# Interface review of a minibinder against Protein UXT homolog

The target is Protein UXT homolog from Dictyosteliaceae.

Target sequence: MVSHSHSHTHQNQKDIEKEKLLKERLDSIKYYETFINETLNVDLNKSIEDREKVLENLENYLELKSNIELLIENKMDSMKTMINLGSECYVKARVQDTSYIYVDIGLGIHVKYTLEEAIKFINEKETFLNKTVENQTKKINQIKTKIDLIQNGLKELKHLE

Starting binder sequence: SNGNFKLPKKKELKEMVQELAEELGYDAENLTEEQQEEVAEEFAKRYGEEYRDIVAFHLPLMQ

Here is the predicted structure of the unmutated complex.
């Protein structure tokens, strides 16, 4: 009884240890897959979404700048045409009529600018937003690198390499 | 760098973090947020920056 139970118990002990090690390996795989899916991919998607919003904002400012440049060009053409037609008193009054535009500078706050002031603001905003996009892209690439490192480590745990 | 990175099993990570916390004089199962940041920073310095976020993910789960 005891001898046979002892020998049989020794073999069962090794089988239990093998099963425990396999379970720990599978648990580690699930643990890291959960980390990728619930933390890193979530952070990555949020960071991409945040960058998309900044890029949209930048695109809107650049479109506004292009429209302002057209307004300036048309104002110059109109002023030149009126001077050539000899309507100097009326042309002077219209030339001195400074065009203004309201620019959303953030948080729904609008500022009244001359056309030249608006272009200066947009150029400064473009520099700032481009720097923001650059920093966001670095963050996105760092998250992608972390995901790749863990996925490569998971291949070793799964014995796929 | 990346060629030297080895992904520890969950149990190995727990043991490595516990040993490091004890070396810093902390209770690994009762770390403040500031202590958790210090442990993650020291772990990254010792074993590589690649481990920082793995440890930061792991530490709250040990509490």

All structures and outcomes here are computed predictions about the binding interface, not measurements.

## The N-terminal loop and the start of helix 1

The first mutant alters the binder by Leu7Ile, Lys10Arg and Leu13Ala. Leu7, in the N-terminal loop, rests against target Tyr32, Gly153 and Leu154. On helix 1, Lys10 forms a salt bridge with target Asp27, makes a backbone hydrogen bond to Ser28 and lies along Ser28 and Tyr31, while binder Leu13 grazes target Tyr32. The predicted grip is greatly loosened relative to the starting design, which remains the running best. The mutant cannot be placed reliably, and no single edit can be blamed.

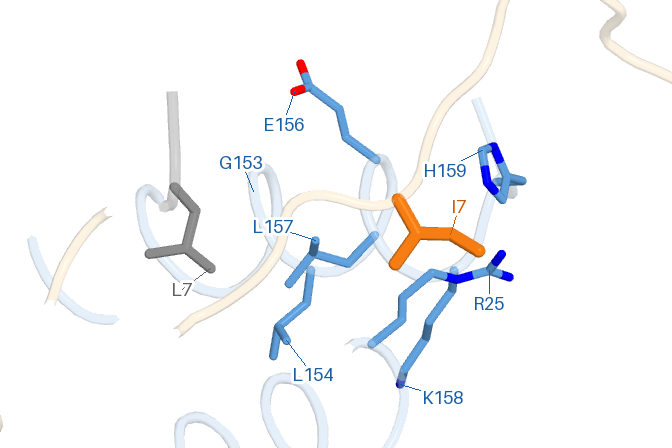
Leu7Ile overlaid on the earlier pose near target Gly153, Leu154 and Leu157, with the old side chain gray, the new one orange and target residues blue. These views use one predicted model apiece and draw its polar contacts as dashes; only those that persist from model to model count as bonds in the text.

Leu7Ala comes with two helix 3 edits, Phe57Trp and Leu61Ile. Leu7 meets the target's Tyr32 patch, Phe57 contacts target Tyr31 and Phe35, and Leu61 leans on target Tyr31. Modeling suggests that the binder loses much of its affinity. No dependable binding mode emerges. Alanine may leave a gap, or tryptophan may crowd its neighbors, but the effects cannot be separated.

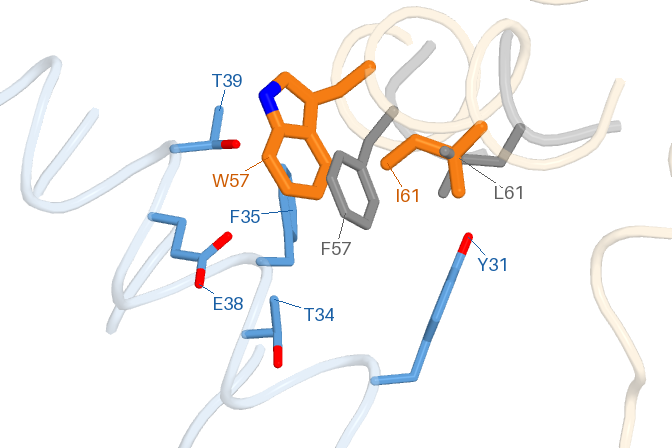
Phe57Trp and Leu61Ile overlaid on the earlier pose, beside target Tyr31, Thr34 and Phe35.

Lys10Leu alone replaces the lysine that pairs with target Asp27 and lies along Ser28 and Tyr31. What follows for predicted binding is essentially no net effect, and the edit is not kept. Leucine covers the same residues and preserves the backbone hydrogen bond, while binder Leu13 settles against target Tyr31. The salt bridge appears replaceable, perhaps because nonpolar contact compensates.

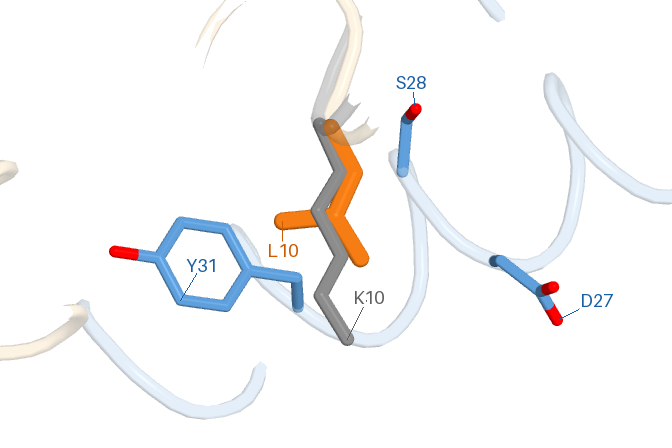
Lys10Leu with target Asp27, Ser28 and Tyr31.

The next mutant combines Asn2Ser, Lys10Pro and Met16Lys. Loop residue Asn2 brushes target Leu149, Lys10 holds its backbone bond to target Ser28, and Met16 on helix 1 has no lasting contact. The computed grip is far weaker than the running best's, with no trustworthy placement. Proline lacks a backbone amide hydrogen and could break the bond to Ser28, although the other edits may contribute.

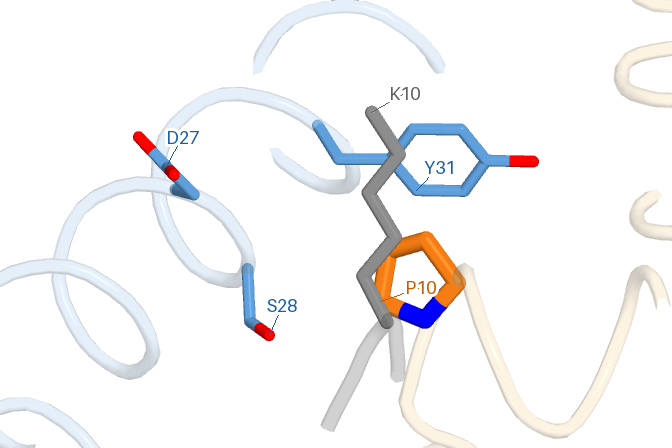
Lys10Pro with target Asp27, Ser28 and Tyr31.

## The hydrophobic face of the loop and helix 3

Leu7Gln, Phe57Met and Leu61Val together change the side chains that cover the target's Tyr32 patch and its Tyr31 and Phe35 rings. Modeling suggests a large loss of affinity. The new contacts are uncertain, but a polar amide in a greasy site and reduced coverage of the rings are both plausible costs.

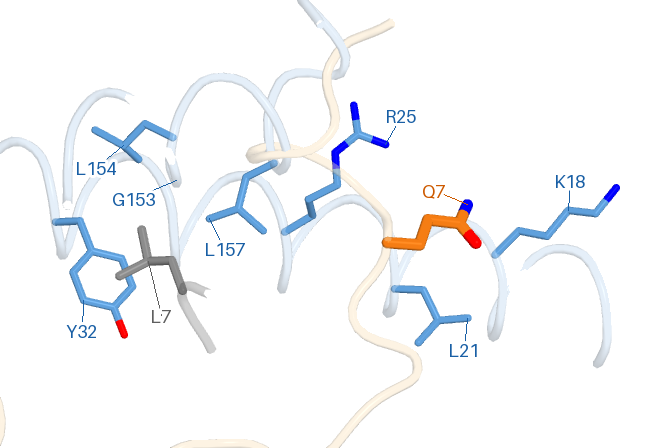
Leu7Gln overlaid on the earlier pose, near target Tyr32, Gly153 and Leu154.

The binder is next changed by Phe5Trp, Leu7Ile and Phe57Gln. Loop residue Phe5 sits against target Leu149, Leu7 against target Tyr32, Gly153 and Leu154, and Phe57 against target Tyr31 and Phe35. What follows for predicted binding is severe impairment, with no settled orientation. Reshaping the loop while making position 57 polar may disturb both parts of the hydrophobic face.

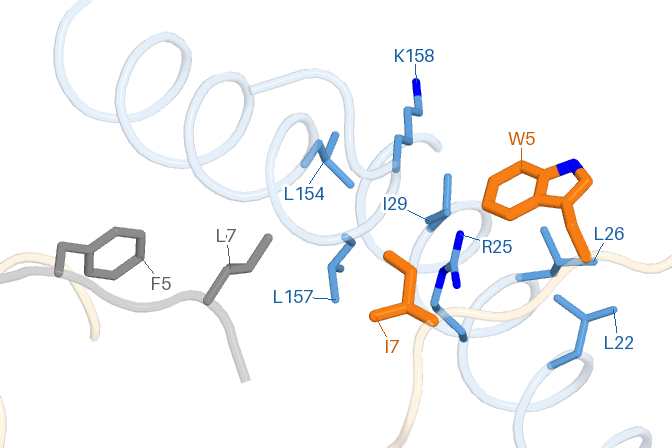
Leu7Ile and Phe5Trp overlaid on the earlier pose, near target Arg25, Ile29, Leu154 and Leu157.

Another mutant carries Lys9Val, Asp53Tyr and Phe57Tyr. Lys9 in the loop touches target Leu157, Asp53 on helix 3 forms a salt bridge with target Lys146, and Phe57 meets target Tyr31 and Phe35. The modeled grip loosens sharply, and the complex is too uncertain to read. Tyrosine at 53 adds bulk and cannot form the salt bridge, a possible cause that this combination does not isolate.

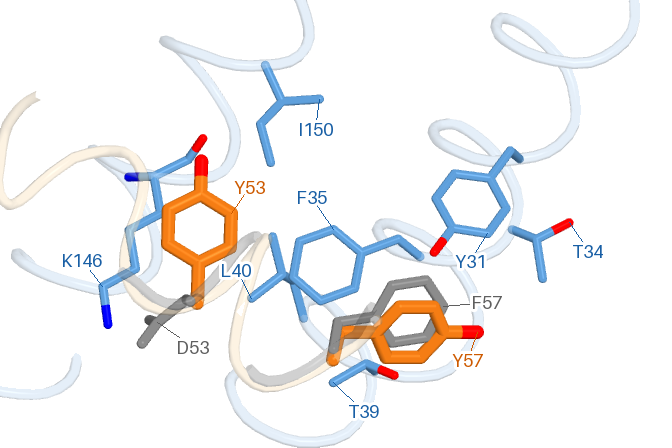
Phe57Tyr and Asp53Tyr overlaid on the earlier pose, near target Tyr31, Phe35 and Lys146.

Phe5Tyr and Glu50Leu alter the loop and helix 3 residues touching target Leu149, while Phe57Leu removes the ring beside target Tyr31 and Phe35. Modeling suggests that affinity falls steeply. Without a credible placement, contacts cannot explain the loss, though the missing ring may contribute. The starting design is still the running best.

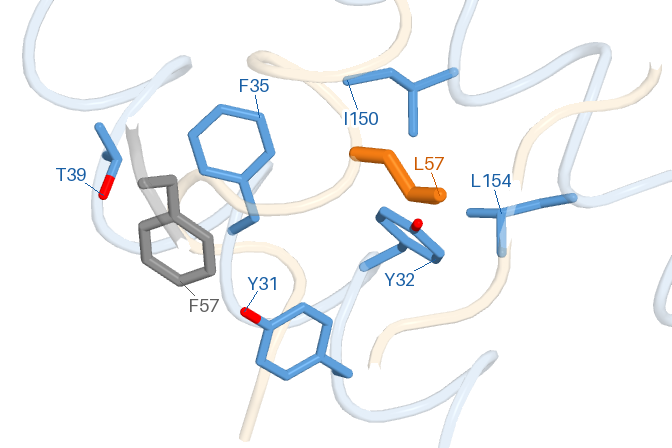
Phe57Leu overlaid on the earlier pose, near target Tyr31, Tyr32 and Phe35.

## Helix 3 beside target Tyr31 and Phe35

Leu61Arg changes the leucine near the end of helix 3 that leans on target Tyr31. What follows for predicted binding is enhancement, and this mutant becomes the running best. Arginine only skims Tyr31, so the contacts do not explain the gain. A flexible, charged side chain may simply suit this edge of the interface better than leucine does.

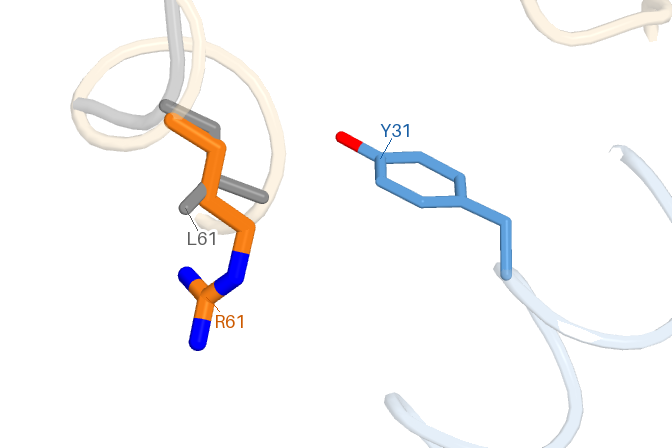
Leu61Arg with target Tyr31.

With Arg61 carried forward, Phe57Ile replaces the ring that contacts target Tyr31 and Phe35. The predicted grip is loosened, and phenylalanine stays. Isoleucine keeps target Phe35 and reaches Leu40 but leaves Tyr31. Binder His58 gains packing against that tyrosine, yet Glu50 loses target Leu149 and Ile54 loses target Tyr32. The shorter, branched side chain seems to change how helix 3 is seated.

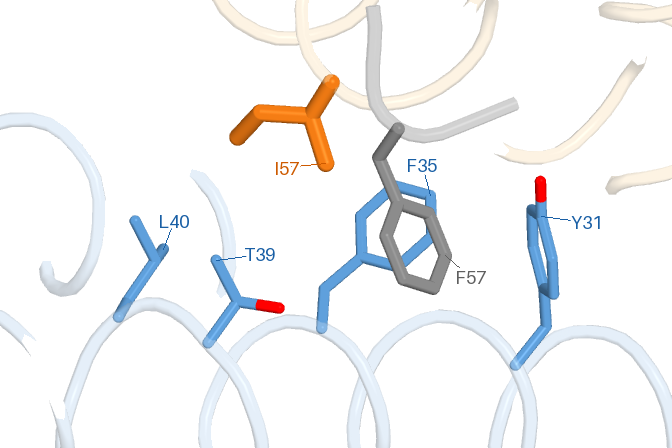
Phe57Ile with target Tyr31, Phe35 and Leu40.

## The loop and the polar rim

Leu7Pro, Lys10Pro and Asp53Glu come together. In the running best, Leu7 touches target Ile150 as well as Tyr32, Gly153 and Leu154. Lys10 bonds to target Asp27 and Ser28, and Asp53 pairs with target Lys146. Modeling suggests that the binder loses a great deal of affinity, and no reliable arrangement is found. Since glutamate preserves the charge at 53, the backbone constraints of the prolines are likelier causes, though unproven.

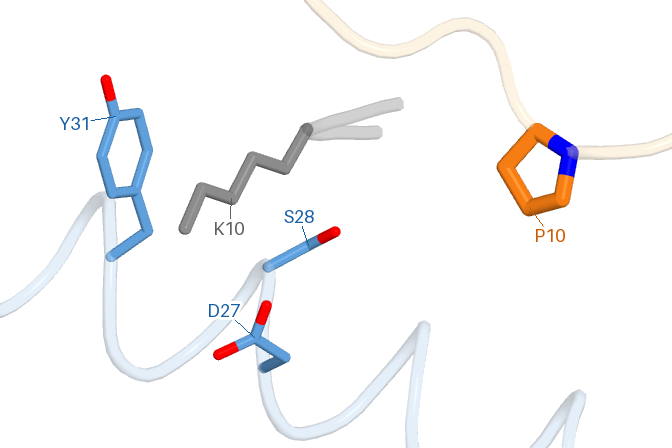
Lys10Pro overlaid on the earlier pose, beside target Asp27, Ser28 and Tyr31.

The binder is then changed by Lys9Glu, Glu50Asp and His58Leu. Lys9 touches target Leu157, Glu50 touches target Leu149, and His58 on helix 3 hydrogen bonds to target Tyr31. The predicted consequence is stronger binding, and all three edits join the running best.

Leu58 lies against target Tyr31 and makes a backbone hydrogen bond to it. Binder Ile54 gains a similar bond and trades target Ile150 for Phe35, which binder Asp53 now also touches. Glu9 and Asp50 keep their predecessors' contacts, although Glu9 sits near the like charge of target Glu24. A snugger fit of helix 3 around the target's rings is a reasonable explanation, but no edit can take sole credit.

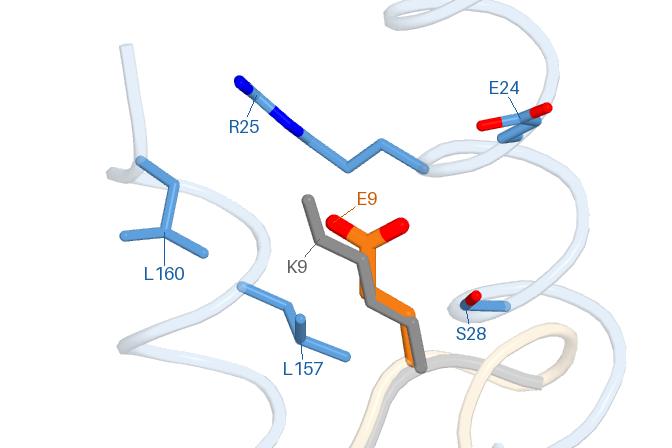
Lys9Glu with target Glu24, Arg25 and Leu157.

Leu7Val shortens the loop side chain that spans target Tyr32, Ile150, Gly153 and Leu154. The computed grip slackens relative to the new running best, so leucine stays. Valine holds target Tyr32 and Gly153 but no longer reaches Ile150 or Leu154, suggesting that this site needs length as well as hydrophobicity.

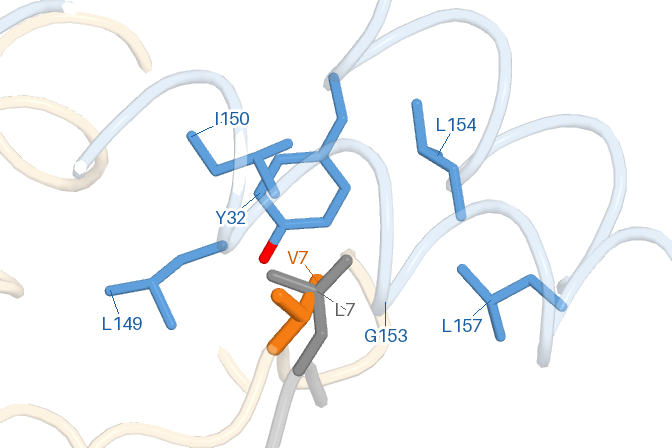
Leu7Val with target Tyr32, Ile150, Gly153 and Leu154.

The next mutant joins Lys6Leu, Glu9Asn and Lys10Ala. Loop residue Lys6 has no persistent partner, Glu9 touches target Leu157, and Lys10 engages target Asp27, Ser28 and Tyr31. Modeling suggests that the binder loses affinity, and the edits are dropped.

Leu6 remains unengaged, Asn9 merely grazes target Ser28, and Ala10 keeps target Ser28 and Tyr31 without the salt bridge. Binder Leu7 loses target Leu154 and Asp50 loses target Leu149, while new contacts form with target Lys146 and binder Arg61 pairs with target Glu38. Because Lys10Leu gives up the same salt bridge without net cost, thinner hydrophobic packing may be the better explanation.

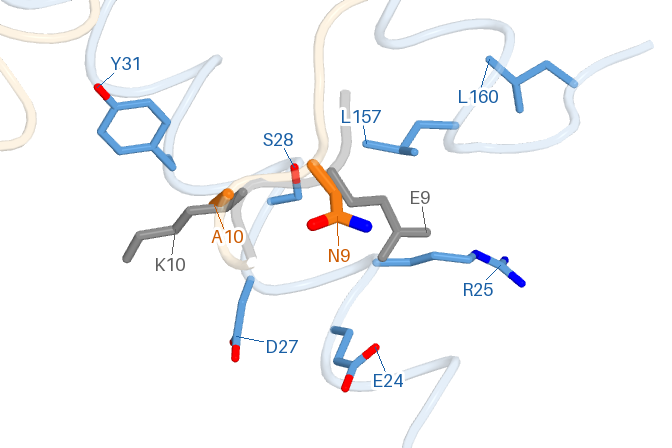
Lys10Ala and Glu9Asn with target Asp27, Ser28, Tyr31 and Leu157.

Leu7Glu puts a carboxylate where leucine meets target Tyr32, Ile150, Gly153 and Leu154. What follows for predicted binding is a large impairment, with no convincing bound arrangement. Here a single edit suffices, probably because burying a charge among these uncharged residues strips away its water without supplying a partner.

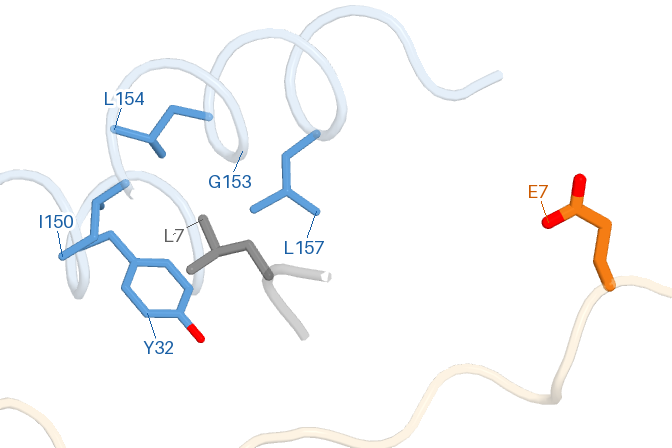
Leu7Glu overlaid on the earlier pose, among target Tyr32, Ile150 and Leu154.

Glu9Met replaces the loop acid that touches target Leu157 and lies near Glu24. The predicted grip is kept about as it was, and the running best stands. Methionine rests against target Glu24, Arg25 and Leu157. Removing the like charge and adding contact bring no clear benefit, which suggests that this position contributes little.

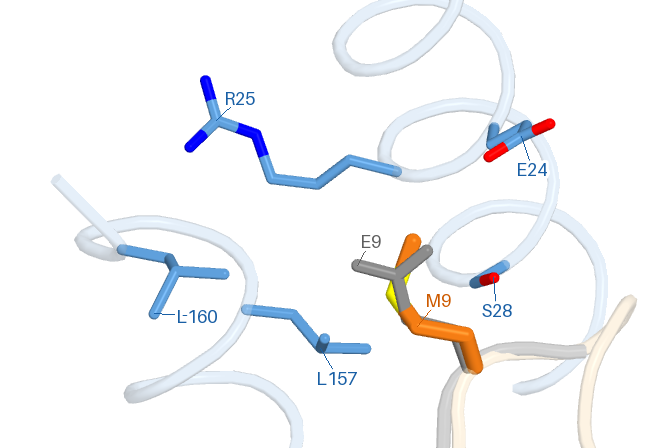
Glu9Met with target Glu24, Arg25 and Leu157.

## Along the target helix from Glu24 to Glu38

Leu58Met changes the helix 3 residue that lies against target Tyr31 and bonds to it through the backbone. Modeling suggests that the binder roughly retains its affinity, and Leu58 is kept. Methionine reproduces both interactions, so either nonpolar side chain appears able to cover the ring.

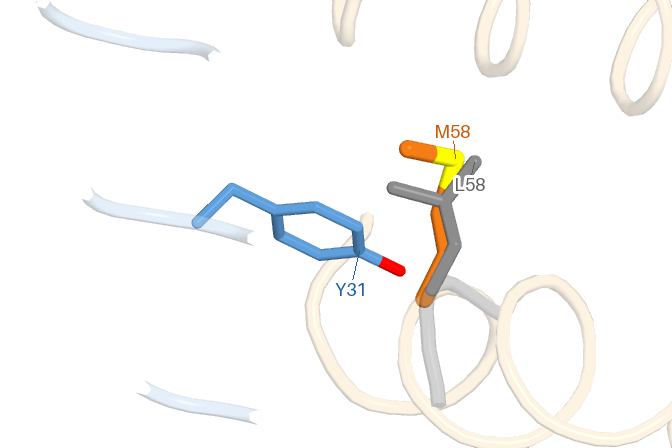
Leu58Met with target Tyr31.

Phe57Tyr adds a hydroxyl to the ring that now contacts target Tyr31, Thr34 and Phe35. The computed result for binding is little net change, and Phe57 remains. Tyrosine keeps target Tyr31 and Phe35, loses Thr34 and hydrogen bonds to Glu38. The ring probably matters more than the added bond, which must compete with water. This tolerance also hints that the earlier loss with Lys9Val, Asp53Tyr and Phe57Tyr involves the other edits, although the background differs.

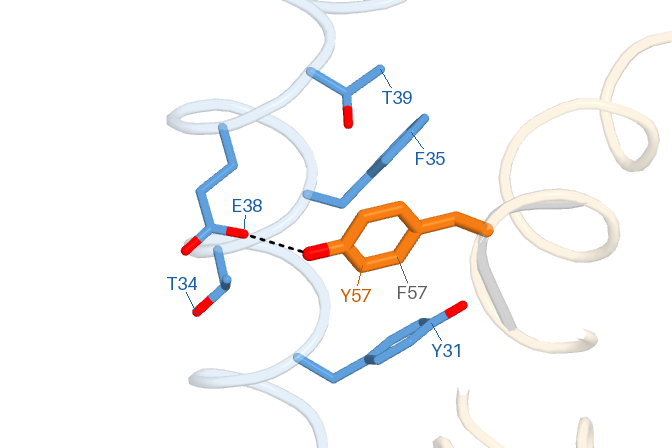
Phe57Tyr with target Tyr31, Thr34, Phe35 and Glu38.

Glu9Leu puts a branched hydrocarbon in place of the acid beside target Glu24 and Leu157. The expected grip is about the same, and Glu9 stays. Leucine contacts target Arg25 instead of Leu157, supporting the inference that neither the charge nor the Leu157 contact is decisive at this position.

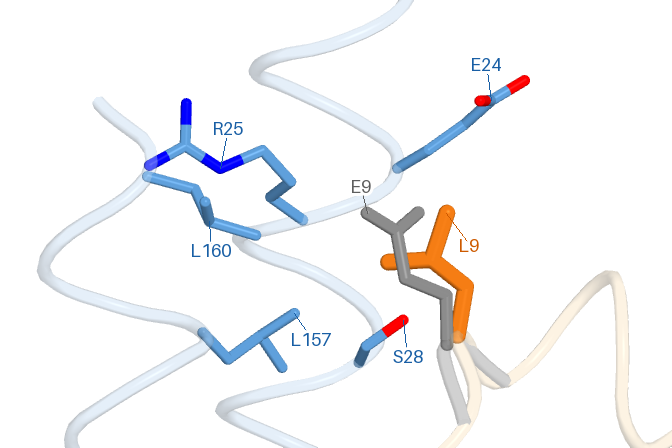
Glu9Leu with target Glu24, Arg25 and Leu157.

## The interface as a whole

The overall best design carries Lys9Glu, Glu50Asp, His58Leu and Leu61Arg. It is predicted to bind far better than the starting design, and its interface is modeled with confidence.

Final binder sequence: SNGNFKLPEKKELKEMVQELAEELGYDAENLTEEQQEEVAEEFAKRYGEDYRDIVAFLLPRMQ

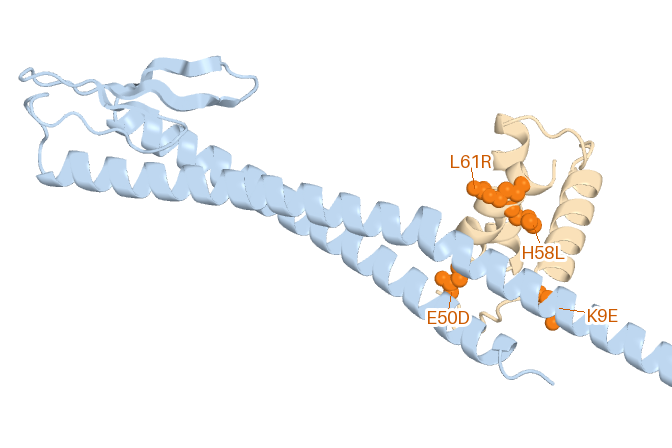
The final complex, with the target pale blue, the binder pale orange and side chains that differ from the start as orange spheres.

The predictions favor a binder that covers the target's Tyr31, Tyr32 and Phe35 and the adjoining Ile150, Gly153 and Leu154. Binder positions 7 and 57 have the clearest requirements: leucine at 7 for its nonpolar reach, and phenylalanine or tyrosine at 57. Leucine or methionine suits binder position 58, and arginine is preferred to leucine at 61.

At binder position 10, lysine and leucine both serve, each keeping the backbone bond to target Ser28. Binder position 9 accepts glutamate, methionine or leucine. The best design also uses Phe5, Asp50 and Ile54 for packing, Pro8 for a backbone bond to target Tyr32, and Lys11 and Asp53 for salt bridges to target Glu24 and Lys146, though none of these is tested alone.

The predictions argue against shortening binder Leu7 or making it acidic, and against replacing the ring at 57 with an aliphatic side chain. Proline at binder position 7 or 10 is also best avoided, although that evidence comes only from combined edits.